# Tuning a minibinder against a Bacillaceae RNase H family protein

The target is an RNase H family protein from Bacillaceae.

Target sequence: MNVAIYTDGSCLNNGQPDASAGWAVVIKGDIKTTISGKLPGEKQTNNRAELFGLLKALEWVKNHPEAKAAIYSDSKIAIDGLLGDSQRKANRDIWVDIEQICPDIASQLIIVQHVDREENKEADELARKAANALLIFN

Starting minibinder sequence: MDEEERDIRRTYVDQLERYPDNPDSLRFLLAIFAGNIAEDNSRISRYAEELLRLVEAGKIDEGRIVIAKLRAEVQ

Predicted structure:
């Protein structure tokens, strides 16, 4: 089963006390589905949402051992961190979870690559909608 | 081999040429690469294993030579 997975995070009022972040995973190919949600926890930042989206994509791959997946993100922090170590100093709690998954799923990955935002619009839109969810209900 | 497969293999070498200093990140990248190599690409597999050993030993210049051999194999 071959899929392309696009991940993103979005944060409303990033850097402000009322920041609200969301994440999304868009799966295309032999399976077509989406996963999205609010960023859990008190610390609401764009970078954390992008990393959490990557974590959820990796978890999906682990939960589907029959899958071969290409993983794409427009976050250089997420991609460079996954392929190198230059961005793993911040957000260590999320990185610890990512680091525990990676050895189990490396053989399921086709490629891990940065894509331009224009190629990641659906994931960006879903992450932004997830970040907005409580505001809409008020 | 079609053009999409060539592009993917070239991307692997592009990523290796950035030459991460962290052996765990390099193992992850090489595990992805090895999982996508057909059996008839045994030379690529041997070069990937050699590259990992060289980077773990801190032999960066020798690692660059192996990456150049990998570049030649994926064109």
């Amino acid at each position: 089963m071959n899929v392309a997975i696009y991940t993103d995070g979005s944060c409303l009022n990033n850097g402000q006390p009322d920041a609200s972040a969301g994440w999304a995973v868009v799966i295309k190919g032999d399976i077509k589905t989406t996963i999205s949600g609010k960023l859990p926890g008190e610390k609401q930042t764009n970078n954390r949402a992008e990393l959490f989206g990557l974590l959820k994509a990796l978890e999906w791959v682990k939960n589907h051992p029959e899958a071969k997946a290409a993983i794409y993100s427009d976050s250089k922090i997420a991609i460079d961190g996954l392929l190198g170590d230059s961005q793993r100093k911040a957000n260590r709690d999320i990185w610890v979870d990512i680091e525990q998954i990676c050895p189990d799923i490396a053989s399921q990955l086709i490629i891990v690559q940065h894509v331009d935002r224009e190629e990641n619009k659906e994931a960006d839109e879903l992450a932004r909608k997830a970040a907005n969810a409580l505001l809409i209900f008020n | 081999m079609d053009e999409e497969e060539r592009d993917i293999r070239r991307t692997y070498v592009d990523q290796l040429e950035r030459y991460p200093d962290n052996p765990d990140s390099l193992r992850f990248l090489l595990a992805i690469f090895a999982g996508n190599i057909a059996e008839d690409n045994s030379r690529i597999s041997r070069y990937a294993e050699e590259l990992l050993r060289l980077v773990e030993a801190g032999k960066i210049d020798e690692g660059r030579i192996v990456i150049a051999k990998l570049r030649a194999e994926v064109q």

All structures and effects on binding described here are computed predictions, not measurements.

## Round 1: What does Y19→F do in the binder's loop?

Result: Y19→F is predicted to bind worse than the parent, meaning the best design so far, and is dropped. Y19 has no consistent contact with the target, yet with phenylalanine the binder cannot be placed reliably. The substitution removes only a hydroxyl, which suggests that this group is useful, but the parent's contacts do not show why.

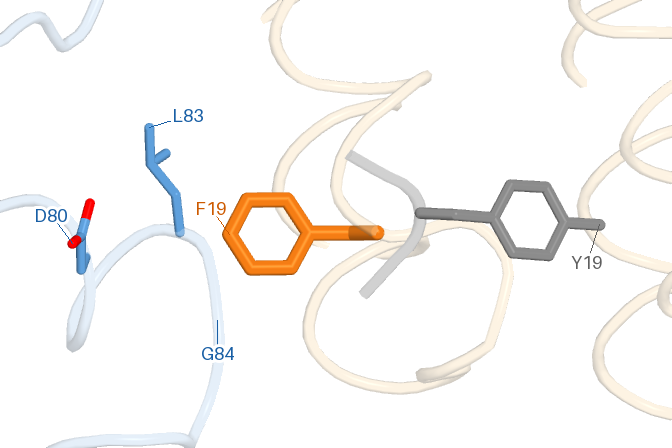
Y19→F laid onto the parent's pose, with the old side chain in gray, the new one in orange, and target D80, L83 and G84 in blue. Each close-up shows one of several predicted models, with close polar atoms joined by dashes; only those that persist from model to model count as bonds in the text.

## Round 2: How does G35→S in helix 2 affect binding?

Result: G35→S is predicted to strengthen binding, and this variant becomes the parent. Glycine only grazes target K68, whereas serine rests against target S107 and hydrogen bonds to its backbone. A small polar side chain seems to bridge a gap here, reaching a backbone partner without needing much room.

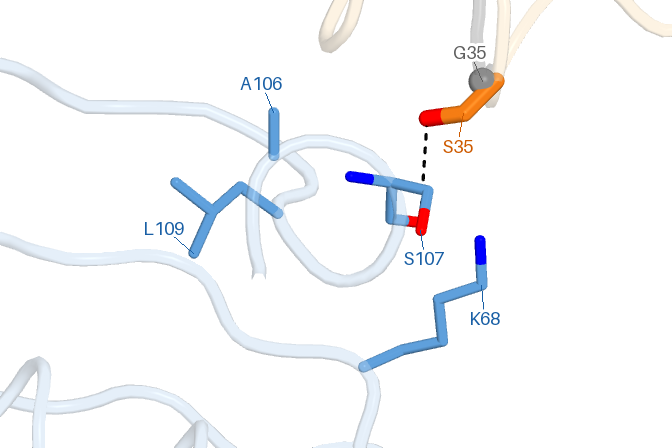
G35→S beside target K68, A106, S107 and L109.

## Round 3: What happens with T11→I in helix 1?

Result: T11→I leaves predicted binding about the same, so the parent keeps T11. Threonine lies against target I111. Isoleucine holds that contact and also reaches target Q113. Both side chains branch close to the backbone and may cover I111 similarly, with the extra nonpolar surface bringing no clear benefit.

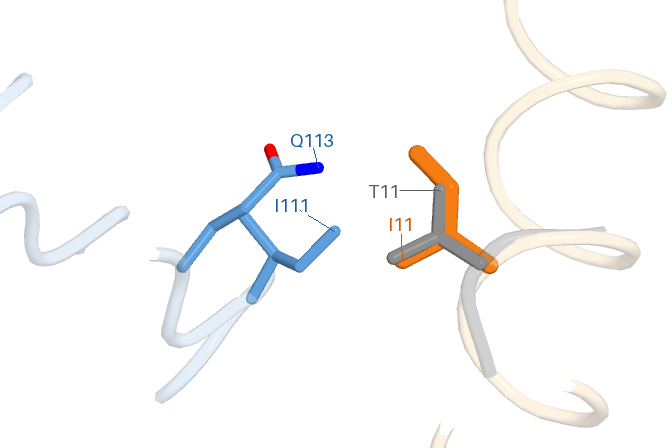
T11→I with target I111 and Q113.

## Round 4: How does the binder respond to Q15→T in helix 1?

Result: Q15→T is predicted to weaken binding greatly and is discarded. Glutamine lies along target L83 and hydrogen bonds to the backbone of target V112. Threonine loses the bond and hardly reaches L83. Elsewhere, binder N22 loses its hydrogen bond and packing with target D85, and binder F28 comes away from L83. Glutamine's length and terminal amide probably help seat the binder as a whole.

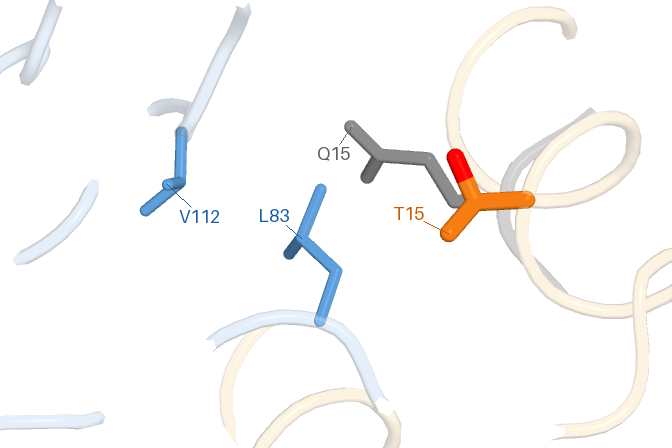
Q15→T with target L83 and V112.

## Round 5: What follows from S25→A in helix 2?

Result: The S25→A variant is predicted to bind far worse, and S25 stays. Serine sits against target G84 and hydrogen bonds to its backbone, while the alanine variant has no dependable bound arrangement. A purely nonpolar side chain may be a poor neighbour for the polar backbone of this target loop, so the missing bond need not be the whole cause.

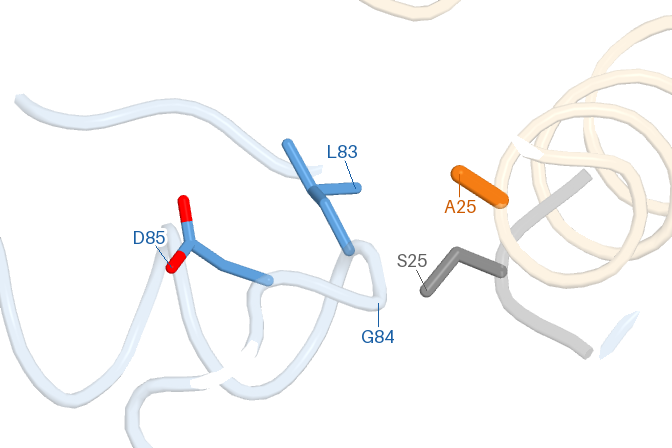
S25→A near target L83, G84 and D85.

## Round 6: What is the effect of A31→F in helix 2?

Result: A31→F is predicted to weaken binding sharply, so it is not kept. Alanine just brushes target A106, and with phenylalanine the binder's placement becomes uncertain. A light contact does not necessarily mean spare room: the ring may be too large for the space between the binder and target helices.

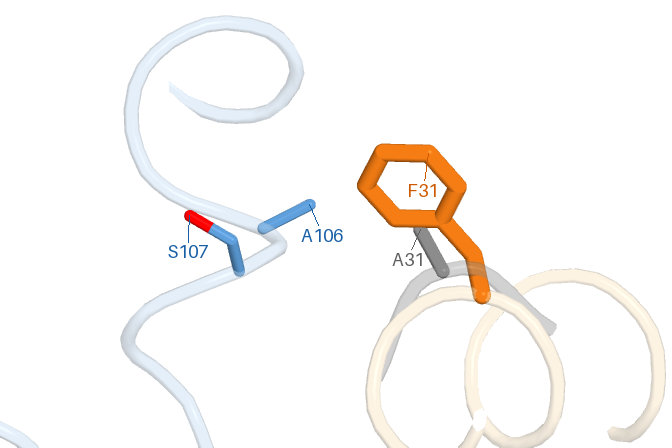
A31→F beside target A106 and S107.

## Round 7: How does F28→Y in helix 2 fare?

Result: With F28→Y, the design is predicted to bind much worse, and the parent stands. Phenylalanine nestles among target L82, L83, C102, A106 and L109, a hydrophobic patch. The tyrosine variant yields no trustworthy complex. Its added hydroxyl probably either crowds the patch or is buried without a hydrogen-bonding partner.

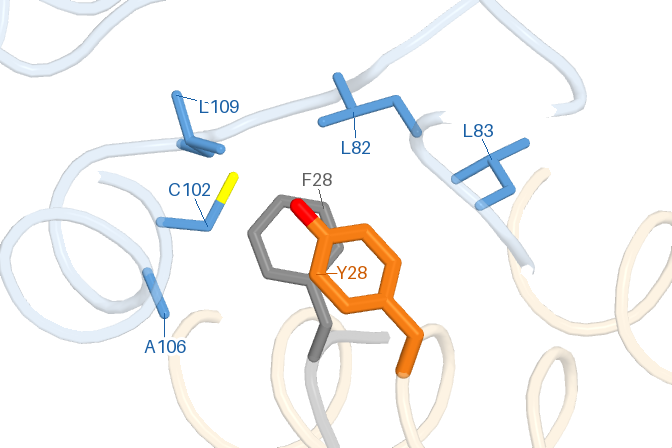
F28→Y among target L82, L83, C102, A106 and L109.

## Round 8: What does S25→G do in helix 2?

Result: S25→G makes little difference to predicted binding, and serine is retained. Glycine gives up the hydrogen bond to the target G84 backbone and only skims target L82, L83, G84 and R88. Binder N22 gains contact with G84 but loses its hydrogen bond to target D85. The serine bond thus appears dispensable. Glycine may allow a close approach to the loop that alanine's methyl obstructs, while serine pays for its size by bonding.

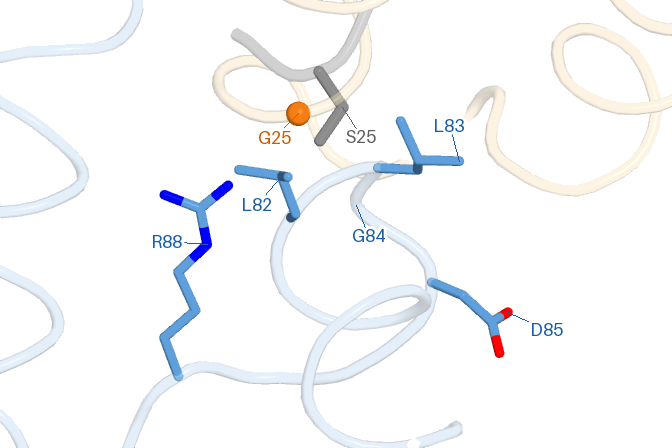
S25→G with target L82, L83, G84, D85 and R88.

## Round 9: How does S35→N in helix 2 compare with the parent?

Result: S35→N is predicted to bind worse and is set aside. Asparagine still touches target S107 but lacks serine's hydrogen bond to that residue's backbone. Polarity alone seems insufficient here, since the longer side chain probably holds its bonding atoms at an unsuitable distance or angle.

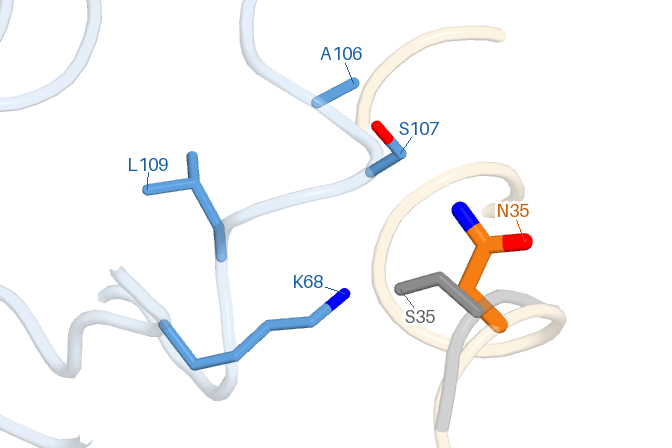
S35→N near target K68, A106, S107 and L109.

## Round 10: What happens with N22→H in the binder's loop?

Result: N22→H is predicted to bind about as well as the parent, which remains in place. Asparagine contacts target D85 and hydrogen bonds to it. Histidine does both and also leans on target G84. The ring appears to fill the same polar role, and its added contact makes no evident difference.

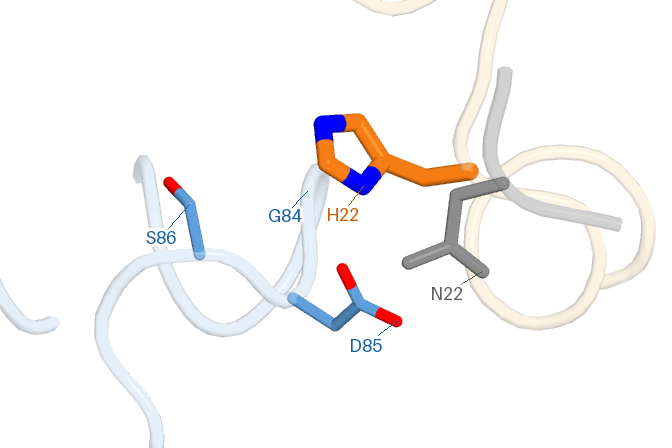
N22→H beside target G84, D85 and S86.

## Round 11: What is the effect of N36→V in helix 2?

Result: N36→V is predicted to weaken binding severely and is dropped. Asparagine hydrogen bonds to the backbone of target L109, and the valine variant cannot be positioned with confidence. Although L109 is hydrophobic, the part that N36 engages is its polar backbone. Valine's side chain cannot make that bond, which likely accounts for the loss.

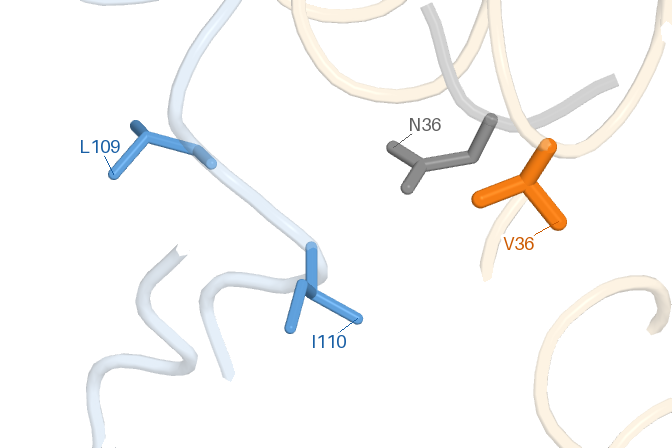
N36→V laid onto the parent's pose, with target L109 and I110.

## Round 12: How does the binder respond to L29→F in helix 2?

Result: The design with L29→F is predicted to bind far worse, so L29 stays. Leucine rests on target L83, whereas phenylalanine leaves the bound arrangement unresolved. Both are hydrophobic, which points to shape as the cause: a broad, rigid ring may not fit where leucine does.

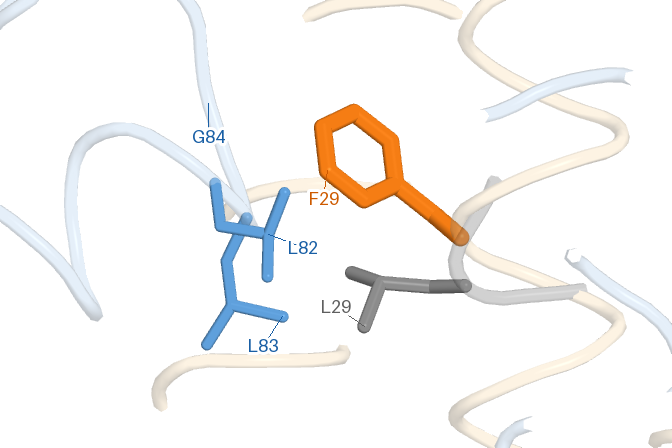
L29→F near target L82, L83 and G84.

## Round 13: What follows from S25→F in helix 2?

Result: S25→F is predicted to weaken binding greatly and is not carried forward. Serine fits against target G84 and bonds to its backbone, but no reliable complex emerges with phenylalanine. Taken with alanine and glycine, this suggests a tight, polar spot that accepts a small hydroxyl-bearing side chain or none at all.

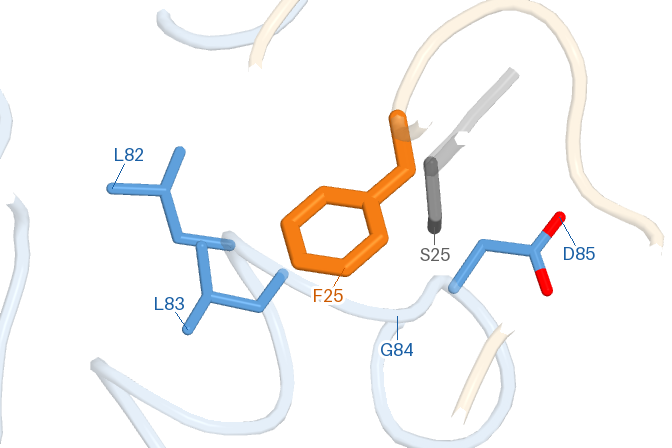
S25→F laid onto the parent's pose, with target L82, L83, G84 and D85.

## Round 14: How does N22→E in the binder's loop fare?

Result: N22→E is predicted to bind better, giving a new parent that also carries S35. Asparagine touches and hydrogen bonds to target D85. Glutamate lies against target G84 and S86, and hydrogen bonds to the backbone of D85 and S86 and to the S86 side chain.

There are apparent costs. The new negative charge sits close to that of D85, binder Y19 loses a hydrogen bond it makes to target D80 in the parent, and binder L29 loses contact with target L83. A carboxylate is a good acceptor for backbone NH groups and hydroxyls, and that fit to the loop plausibly outweighs the losses.

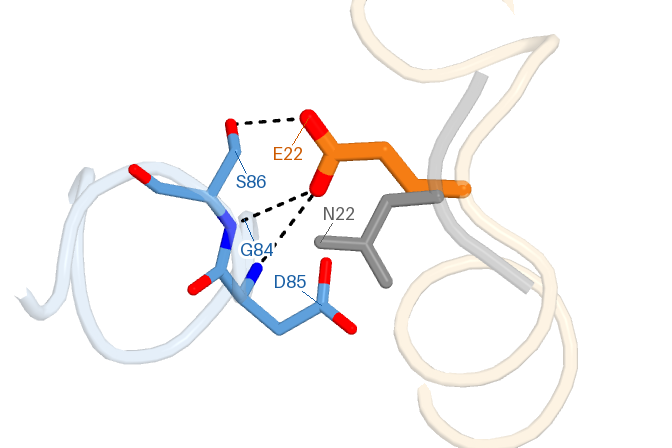
N22→E with target G84, D85 and S86.

## Round 15: What does F28→Q do in helix 2?

Result: F28→Q is predicted to bind much worse, and F28 is kept. In this parent the ring contacts target L82, C102, A106 and L109, while the glutamine variant has no convincing placement. A flexible polar amide is probably a poor replacement for a ring on this hydrophobic patch, in keeping with the outcome for tyrosine.

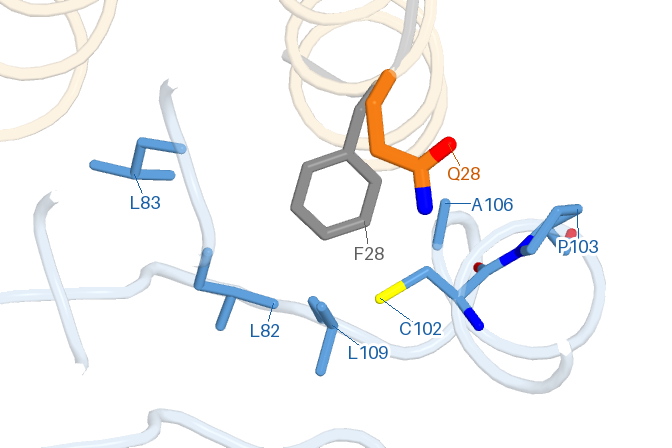
F28→Q laid onto the parent's pose, with target L82, L83, C102, P103, A106 and L109.

## Round 16: What happens with D24→N in helix 2?

Result: D24→N is predicted to strengthen binding and joins S35 and E22 in the parent. Aspartate places a negative charge near target D85, whereas neutral asparagine merely brushes it. Relief of repulsion is the likely benefit. Nearby contacts shift too: binder Y19 gains packing with target Q87, binder E22 with D85, and binder S25 with target G84, although S25 loses a hydrogen bond to the target L83 backbone.

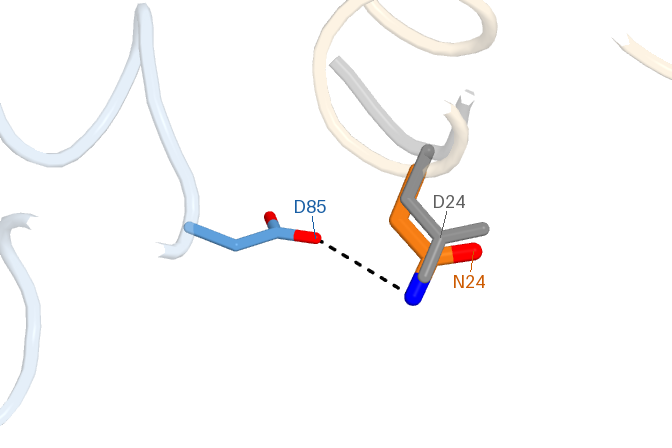
D24→N beside target D85.

## Round 17: How does T11→I in helix 1 affect the current parent?

Result: Predicted binding is again essentially unchanged by T11→I, and threonine stays. Both residues lie against target I111, and this time isoleucine adds no contact with target Q113. The same outcome in two different parents suggests that threonine's hydroxyl matters little here.

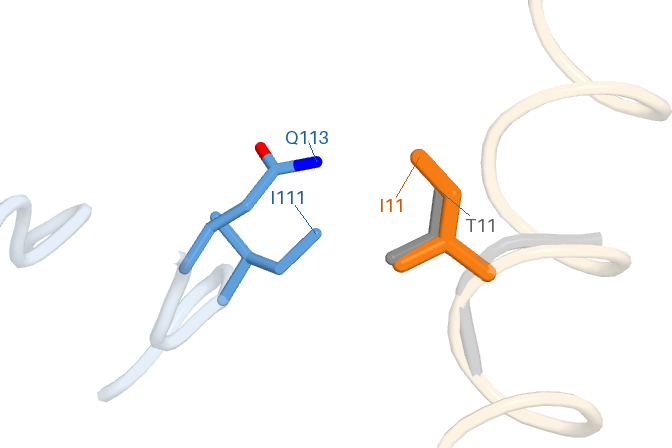
T11→I near target I111 and Q113.

## Round 18: How does N36→L in helix 2 compare with the parent?

Result: N36→L is predicted to bind far worse and is discarded. Leucine trades the hydrogen bond to the target L109 backbone for packing against target I110. Binder I8 gains contact with target I111 and binder S25 bonds to the target L83 backbone, but binder F28 loses contact with target L82. As with valine, a nonpolar side chain seems unable to stand in for the amide.

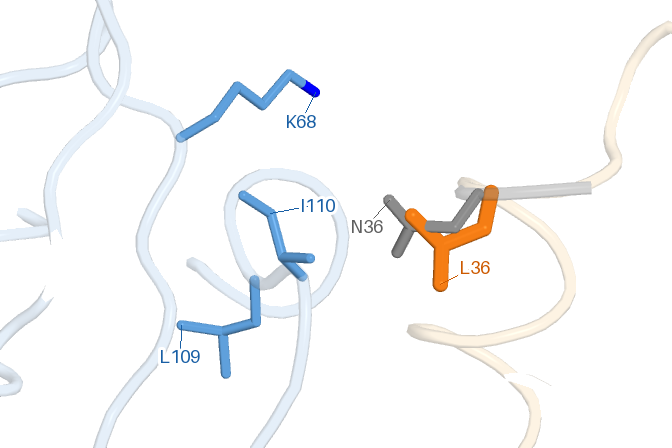
N36→L with target K68, L109 and I110.

## Round 19: What is the effect of L30→V in helix 2?

Result: L30→V is predicted to weaken binding, so L30 is retained. Neither residue contacts the target consistently. Binder R18 gains a salt bridge with target D85, while binder Y19 comes away from target G84 and Q87, and binder E22 from G84. The effect is presumably indirect: valine is shorter and less suited to a helix, and may alter how the binder supports its loop.

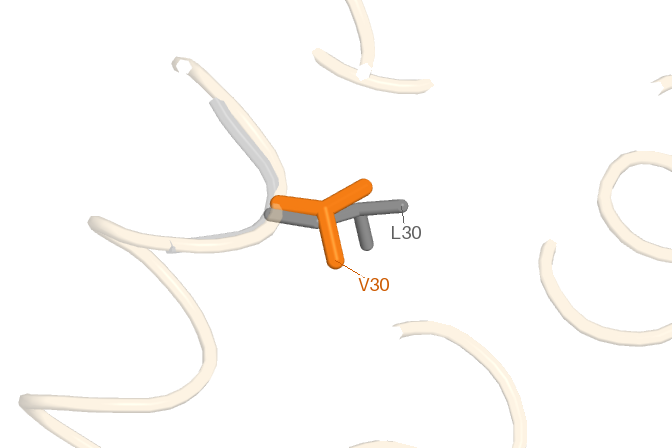
L30→V, with no target residue close enough to be drawn.

## The final design

The best design overall is the parent established in round 16, carrying G35→S, N22→E and D24→N. It is predicted to bind far better than the starting design, and its interface is modelled with confidence.

Final sequence: MDEEERDIRRTYVDQLERYPDEPNSLRFLLAIFASNIAEDNSRISRYAEELLRLVEAGKIDEGRIVIAKLRAEVQ

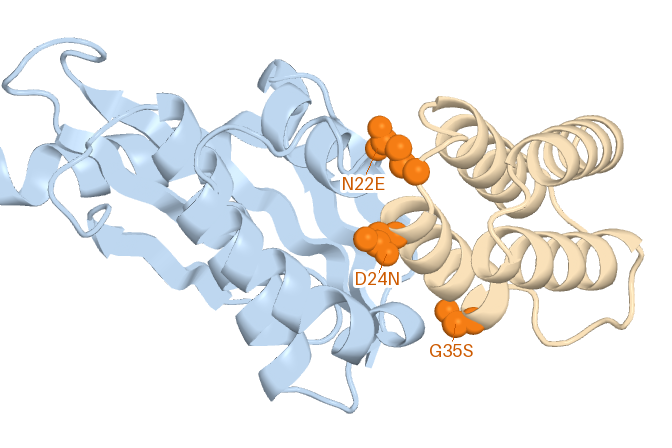
The whole final complex, with the target in pale blue, the binder in pale orange, and side chains that differ from the start as orange spheres.

## What this target wants from a binder

The predictions favor a closely fitted hydrophobic centre. Binder F28 covers target L82, C102, A106 and L109, supported by binder I32 on A106 and L109 and binder L29 on target L83. Phenylalanine is preferred over both more polar replacements at position 28, while positions 29 and 31 do much better with leucine and alanine than with phenylalanine.

Around that centre, they favor polar side chains of a length that reaches the target's backbone. Binder Q15 bonds to target V112 and binder N36 to target L109. Serine is preferred at binder position 35, although its bond to target S107, seen when it is introduced, appears only as packing in the final complex. Binder Y12 bonds to the target I110 backbone and binder R18 forms a salt bridge with target D80, but neither is tested by substitution. Binder position 11 accepts threonine or isoleucine.

Along the target loop from G84 to Q87, the favored binder residues are glutamate at 22, neutral asparagine at 24, serine or glycine at 25, and tyrosine at 19. Negative charge near target D85 appears worthwhile where it brings hydrogen bonds, as at 22, and better removed where it does not, as at 24.

The predictions argue against nonpolar side chains at binder positions 25 and 36, added polarity at 28, aromatic bulk at 29 and 31, and shortening Q15. They also favor keeping binder L30, which seems to support the interface without steadily touching the target.